Side-chain substitutions in a nanobody designed against a Pseudomonadota integrase

A loop glutamate stands out at the binding site of the target, an integrase from Pseudomonadota, as an acidic side chain beside helices rich in aromatic and aliphatic residues. The binder is a 122-residue nanobody. No experiment underlies the structures or outcomes described here; all are computed predictions.

Target sequence: MVLNEVFGLLKSIGAVRSESEFSKDWLGRSECYLRSLRFVGTEPSISTIAVCASKLQHYGKRMCATHEHEYLGKRFLSLAEQCHAYINSTAEQTWMASL

Starting binder sequence: QVQLVESGGALVQPGGSLRLSCAASGFTFSNSIMRWYRQAPGKEREWVATIFGFIDETAYEDSVKGRFTISRDDARNTVYLQMNSLKPEDTAVYYCAKDERFHFGGLIEKSWGQGTQVTVSS

Structure prediction before any mutation:
Amino acid sequence: MVLNEVFGLLKSIGAVRSESEFSKDWLGRSECYLRSLRFVGTEPSISTIAVCASKLQHYGKRMCATHEHEYLGKRFLSLAEQCHAYINSTAEQTWMASL
Amino acid sequence: QVQLVESGGALVQPGGSLRLSCAASGFTFSNSIMRWYRQAPGKEREWVATIFGFIDETAYEDSVKGRFTISRDDARNTVYLQMNSLKPEDTAVYYCAKDERFHFGGLIEKSWGQGTQVTVSS
């Protein structure tokens, strides 16, 4: 799941310290959001993925403006592309199922 | 307590080579982001290279690409900077740094070493 990869990166750079911090501070959801998805066995909402993608794009572009942060910025942008691919795939499955 | 101790700085001739070392202690080294910076007289400190412990990747400032190599030895908690084809423009105090916390907006809190002097001169 793309959110696990985003969490892994943010934790490794010290942007979040825990999964609860990631859910609350990055995703803007309850601190148990990711745990609840695992417990219930459900996928994250498209709106949550869209927020994640938007933040990755925003900070990724700013970091790419300097050589010091360029590598990390590109990692953020790559994960944003994965979020967009998830959104498109999920939307496609939805409308194709109605055919 | 984070401690970073640089060594290996010396006087060398243009075209020469040096290897700098940074001995680290007081933190979990293997997942850390380690960097080299340098500060020439009268100039601001500038970024040189980064090594990411968690993904085993490296990044370099454009003027040192192909000449400098950053590496790490997790068993010895040590970061290295191999500097080849040295130029007078590389003369600076070289600092080892550890990323402490990323703040969105691009600010990274760092712990710093004391620095080691590299002089490239005839």

Residues are numbered sequentially along each chain, not by an antibody scheme. At the start, that glutamate, target E68, lies against binder framework residues Y37 and W47 and forms a salt bridge with binder K110. The binding loops, CDR1 to CDR3, reach the surrounding surface. Each variant is built on the best design so far and compared with it.

(1) Variant I55→D, in CDR2, has higher predicted affinity than the starting design. Isoleucine only rests against target Y71, whereas aspartate keeps that contact, hydrogen-bonds to the tyrosine and forms a salt bridge with target R75. A short acid appears to suit this pairing of hydroxyl and positive charge. Binder F54 also gains contact with target Y71 and L72, and binder D62 hydrogen-bonds to target H67. The substitution is carried forward.

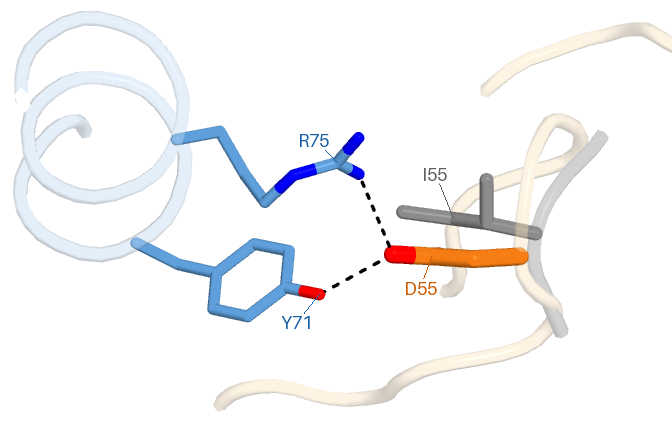
Binder I55→D beside target Y71 and R75, with the old side chain in gray, the new one in orange and target residues in blue. In every panel, a dashed line is a polar contact in that particular model; the text goes by what most predictions agree on, which may be fewer bonds.

(2) F102→L, in CDR3, is predicted to destabilize binding. Phenylalanine lies against target I13, A15, M63 and L72, and its backbone hydrogen-bonds to that of I13. Leucine trades L72 for target W26, Y59 and F76 but lacks the hydrogen bond, and binder F54 and D62 lose contacts. These losses may outweigh the new packing, and F102 stays.

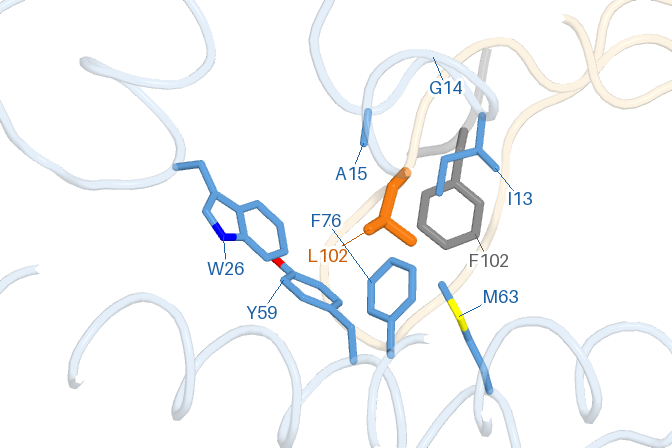
Binder F102→L among target I13, A15, W26, Y59, M63 and F76.

(3) The G105→D change in CDR3 is neutral for predicted binding. Glycine only grazes target Y59 and R62, and aspartate brushes R62 without forming a salt bridge. Opposite charges apparently add little when they meet so loosely. The variant is not adopted.

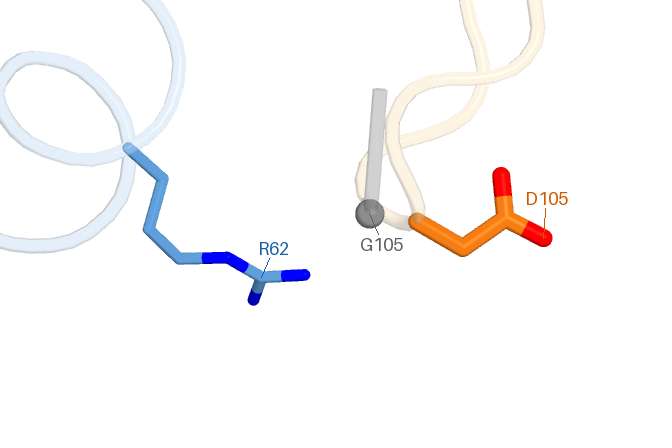
Binder G105→D beside target R62.

(4) Modeling suggests that, upon F52→L in CDR2, the binder loses much of its affinity. Phenylalanine sits against target Y71, while the leucine variant cannot be placed reliably on the target. A broad aromatic face probably matches the tyrosine better than a branched chain does. F52 is retained.

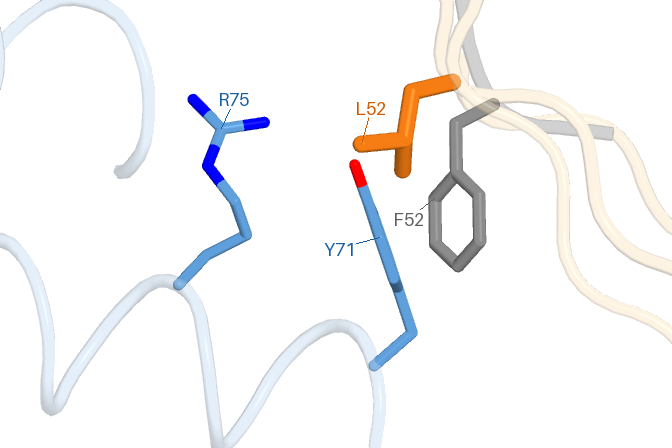
Binder F52→L with target Y71 and R75.

(5) The variant combining D55→K in CDR2 with F102→L and F104→L in CDR3 has far lower predicted affinity. No dependable binding arrangement emerges. Lysine puts a positive charge where aspartate pairs with target R75, and position 104 loses the ring that meets target A15, W26 and Y59. F102→L is already unfavorable alone, but the larger loss cannot be apportioned. All three are discarded.

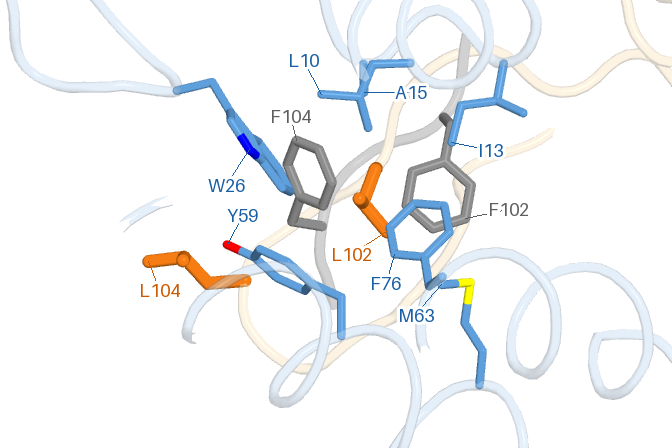
Binder F102→L and F104→L among target I13, A15, W26, Y59 and M63.

(6) For R101→G, in CDR3, the computed verdict is strongly destabilizing for binding. Arginine forms a salt bridge with target E21 despite lying near the like charge of target R17. With glycine, the model finds no convincing complex, perhaps because the bridge is gone and the loop is more flexible. R101 stays.

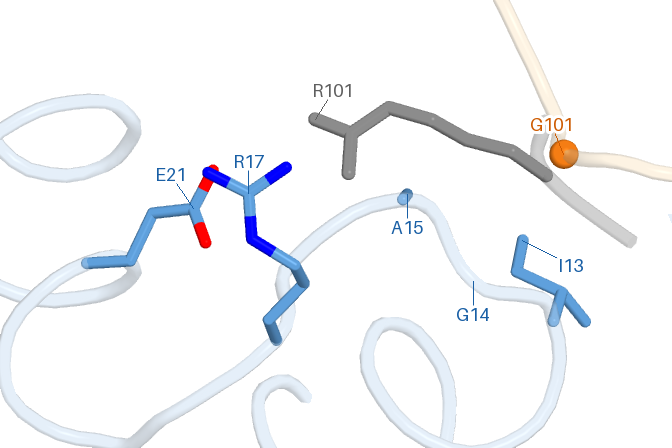
Binder R101→G near target G14, R17 and E21.

(7) The R101→Q change hurts predicted binding. Glutamine avoids the like charge of target R17, but it gives up the bridge to target E21 and finds no lasting partner. Binder D55 also stops packing against target Y71, and binder D62 loses its hydrogen bond. The ion pair seems worth more than the repulsion costs, and arginine is kept.

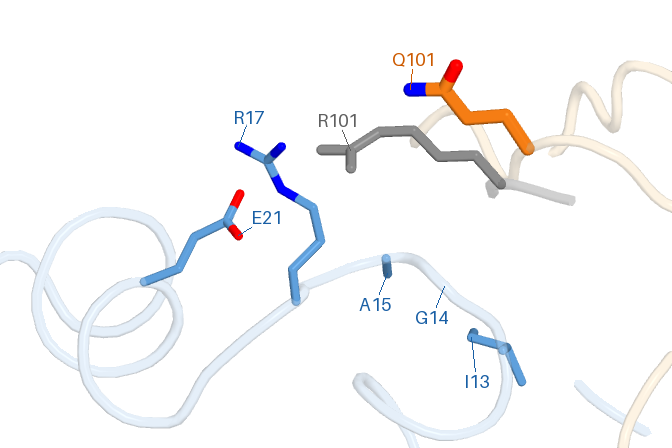
Binder R101→Q near target G14, R17 and E21.

(8) Upon I33→W in CDR1, modeled affinity falls sharply. Isoleucine nestles against target I13, whereas the tryptophan variant has no well-defined position on the target. The indole is plausibly too bulky for this spot beside the helix, and it is rejected.

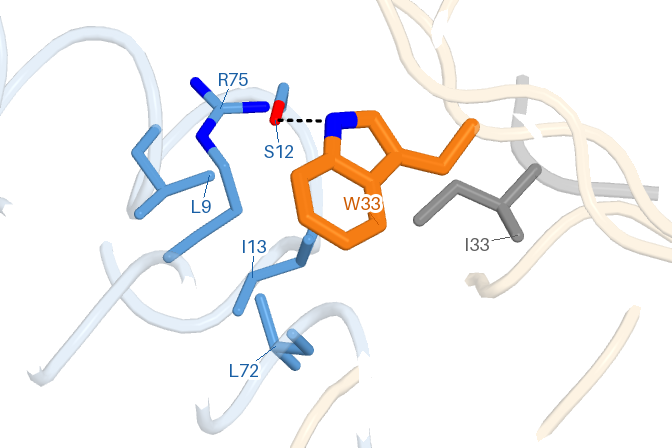
Binder I33→W with target L9, S12, I13, L72 and R75.

(9) The variant carrying R35→N, F52→D and F102→A, one in each CDR, has far lower predicted affinity. It removes a salt bridge to target E68, the ring against target Y71, and most of the side chain lying on target I13, A15, M63 and L72. The resulting complex is too uncertain to interpret, and any of these losses could contribute. None of the substitutions is kept.

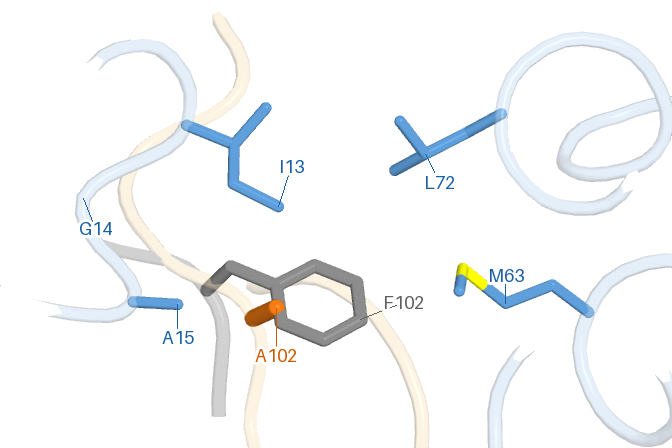
Binder F102→A among target I13, A15, M63 and L72.

(10) R101→Y is computed to destabilize binding. Tyrosine only skims target G14, with nothing to replace the bridge to target E21, and binder D62 loses its bond to target H67. Together with the glycine and glutamine results, this suggests that positive charge matters here more than bulk. Arginine remains.

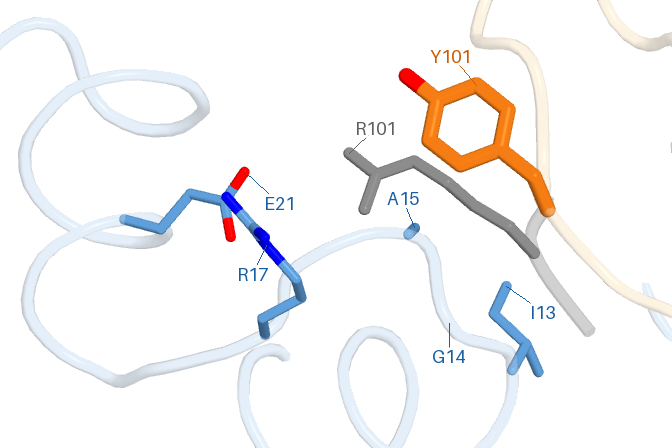
Binder R101→Y near target G14, R17 and E21.

(11) The I108→N change in CDR3 is expected to hurt binding. Isoleucine leans on target H69, which asparagine hardly reaches, and the hydrogen bond from binder D62 again disappears. A nonpolar side chain probably covers the histidine ring better. I108 is retained.

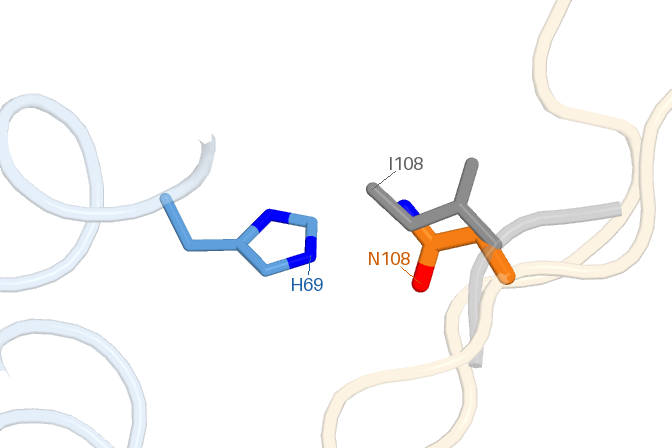
Binder I108→N beside target H69.

(12) Modeling suggests that the binder loses affinity upon D55→E. Glutamate has the same charge but holds neither target Y71 nor R75, and binder F54 leaves target L72. The extra methylene likely carries the carboxylate out of position, so reach appears to matter along with charge. D55 stays.

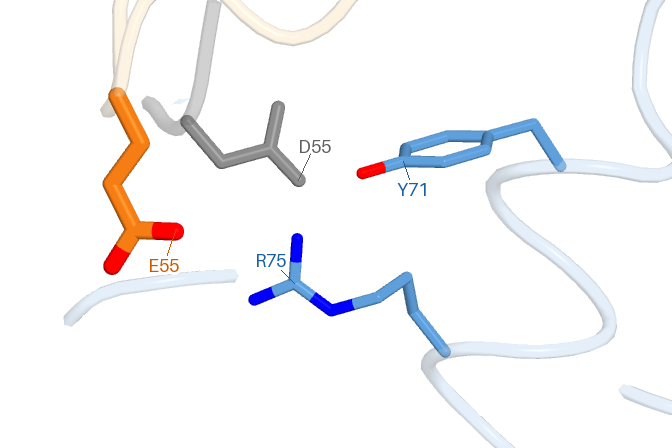
Binder D55→E with target Y71 and R75.

(13) The variant joining N31→E in CDR1 with F102→L and G105→D in CDR3 has higher predicted affinity than the best design so far. Asparagine only grazes target S12, whereas glutamate lies along target K11 and forms a salt bridge with it. Binder L102 meets target I13, A15, Y59, M63 and F76 without the backbone hydrogen bond, and binder D105 just brushes target R62. The binder also shifts: its R35 hydrogen-bonds to the backbone of target E68, its D99 meets target I13, and its F104 makes a backbone hydrogen bond to target H58, while F54 and D55 give up some packing. The new salt bridge is a plausible contributor, since neither other substitution helps alone, but N31→E is never tested separately. All three are carried forward.

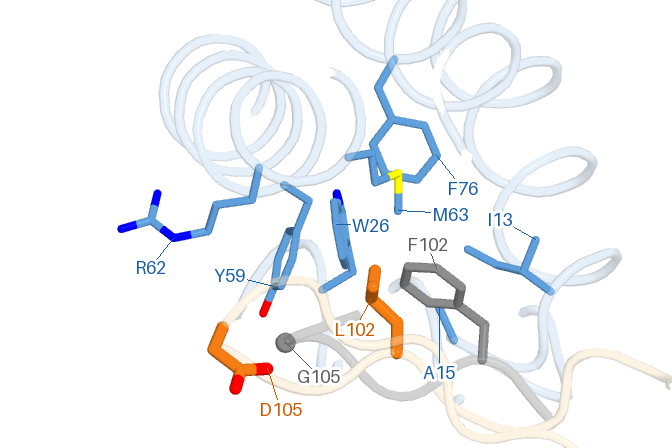
Binder F102→L and G105→D with target I13, A15, Y59, R62, M63 and F76.

(14) For L107→G, in CDR3, the computed verdict is stabilizing for binding. Neither residue makes sustained contact with the target, so the contacts do not explain the gain. Glycine may ease the loop's conformation. The substitution is kept.

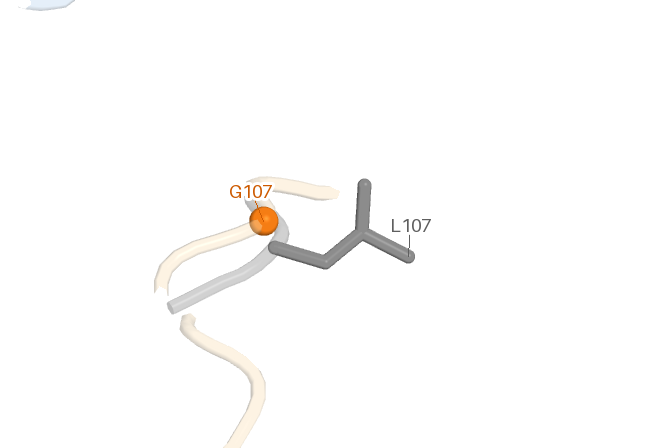
Binder L107→G, with no target residue near enough to be drawn.

(15) Changing L102→H, H103→V and G106→L together in CDR3 greatly hurts predicted binding. Histidine at 102 restores the backbone hydrogen bond to target I13 but abandons target A15, Y59, M63 and F76, and positions 103 and 106 lose their faint contacts. The binder shifts, regaining its R35 salt bridge and some F54 packing but losing the bridge to target K11 and a backbone bond to target S12. A polar ring may suit the hydrophobic patch poorly, though no single cause is isolated. The variant is dropped.

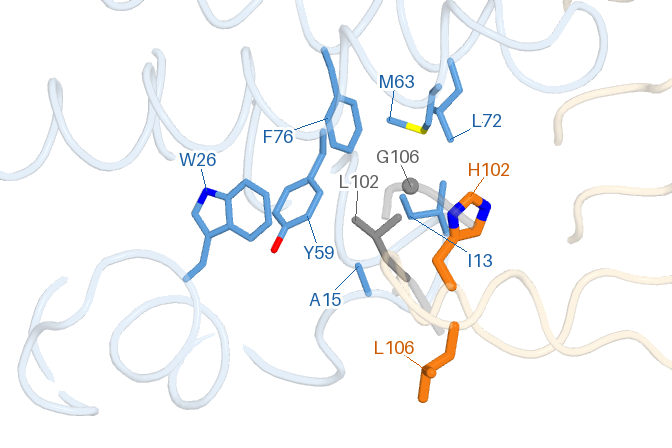
Binder L102→H and G106→L among target I13, A15, Y59, M63 and F76.

(16) Upon F104→E in CDR3, the modeled binder loses a great deal of affinity. Phenylalanine lies against target H58 and makes a backbone hydrogen bond to it, while glutamate only skims target H58 and Y59. This aromatic surface seems to prefer a ring to a carboxylate, and a new contact between binder L102 and target W26 does not compensate. F104 stays.

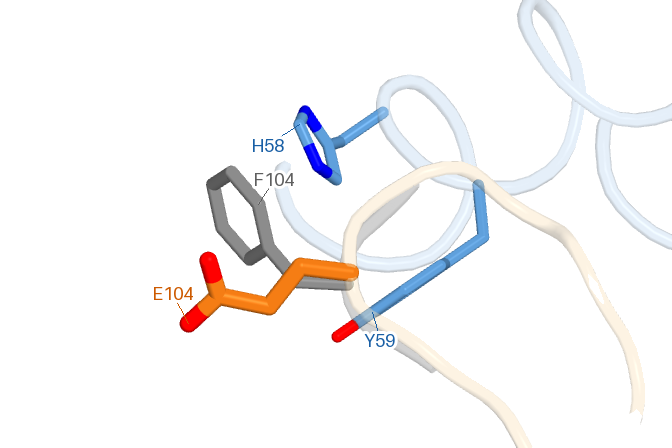
Binder F104→E beside target H58 and Y59.

(17) Variant D105→Y has far lower predicted affinity. Both residues make only glancing contact with target R62, which leaves the result unexplained. Since glycine and aspartate are both tolerated, the bulk of tyrosine may disturb the loop. D105 is retained.

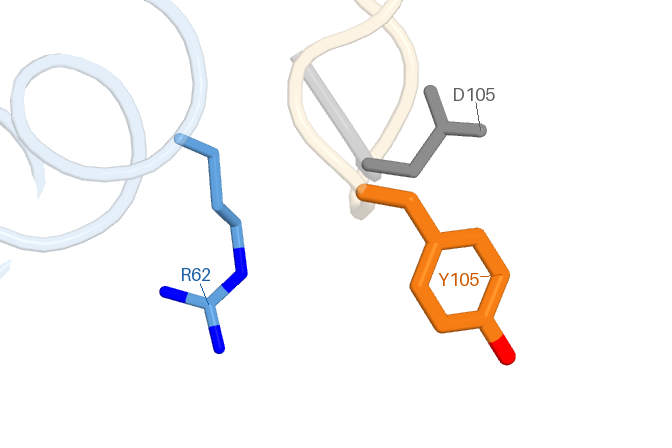
Binder D105→Y beside target R62.

(18) I33→S, in CDR1, is predicted to stabilize binding. Isoleucine touches target S12 and I13 and shares a backbone hydrogen bond with S12. Serine lets go of I13 but keeps that bond and adds hydrogen bonds to the backbone and side chain of S12. Elsewhere, binder E57 moves its packing from target Y71 to R75, and binder L102 leaves target I13. A small polar residue appears to fit this helix end, consistent with the poor showing of tryptophan. The substitution is kept.

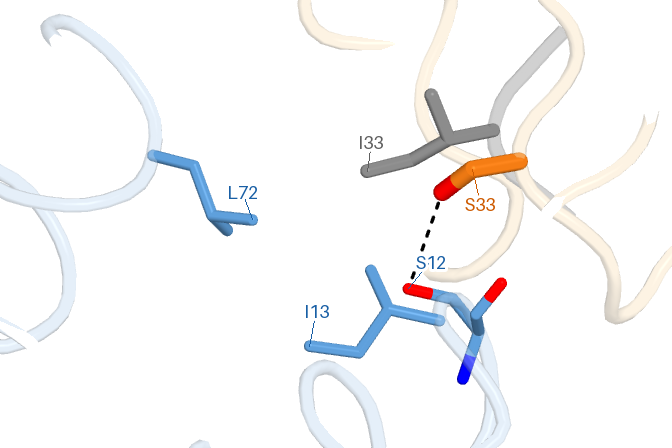
Binder I33→S with target S12, I13 and L72.

The best design overall is variant 18, which carries N31→E, I33→S, I55→D, F102→L, G105→D and L107→G. Its predicted binding is far better than that of the starting design, and its interface is modeled with confidence.

Final binder sequence: QVQLVESGGALVQPGGSLRLSCAASGFTFSESSMRWYRQAPGKEREWVATIFGFDDETAYEDSVKGRFTISRDDARNTVYLQMNSLKPEDTAVYYCAKDERLHFDGGIEKSWGQGTQVTVSS

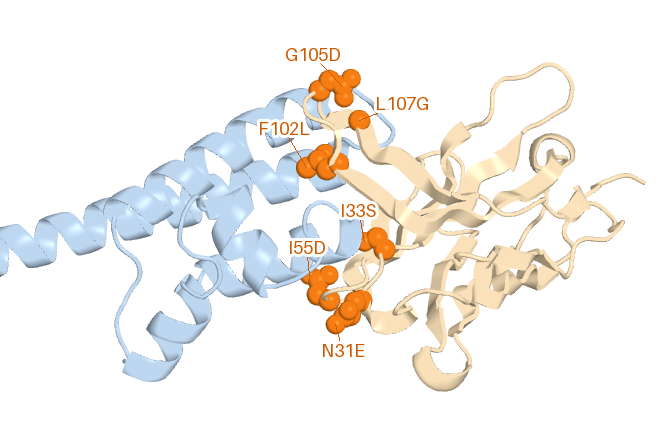
The whole final complex, with the target in pale blue, the binder in pale orange and side chains that differ from the start as orange spheres.

The predictions favor a binder that combines nonpolar packing with well-placed polar partners. The packing comes from an aromatic residue at binder position 52 against target L9, Y71, L72 and R75, another at 104 against target H58, and an aliphatic one at 108 against target I13 and H69. Position 102 calls for a hydrophobic side chain facing target A15, Y59, M63 and F76, although leucine comes out ahead only alongside E31 and D105.

The favored polar partners are glutamate at 31 for target K11, serine at 33 for target S12 and aspartate at 55 for target R75. Binder Y37, W47 and K110 surround target E68 in both the starting and final designs but are never varied. Arginine at 101 and glycine at 107 are also preferred, though neither is among the final contacts. The models disfavor large aromatics at 33 or 105, a longer acid at 55, uncharged replacements at 101, a polar residue at 108 and loss of the ring at 52 or 104.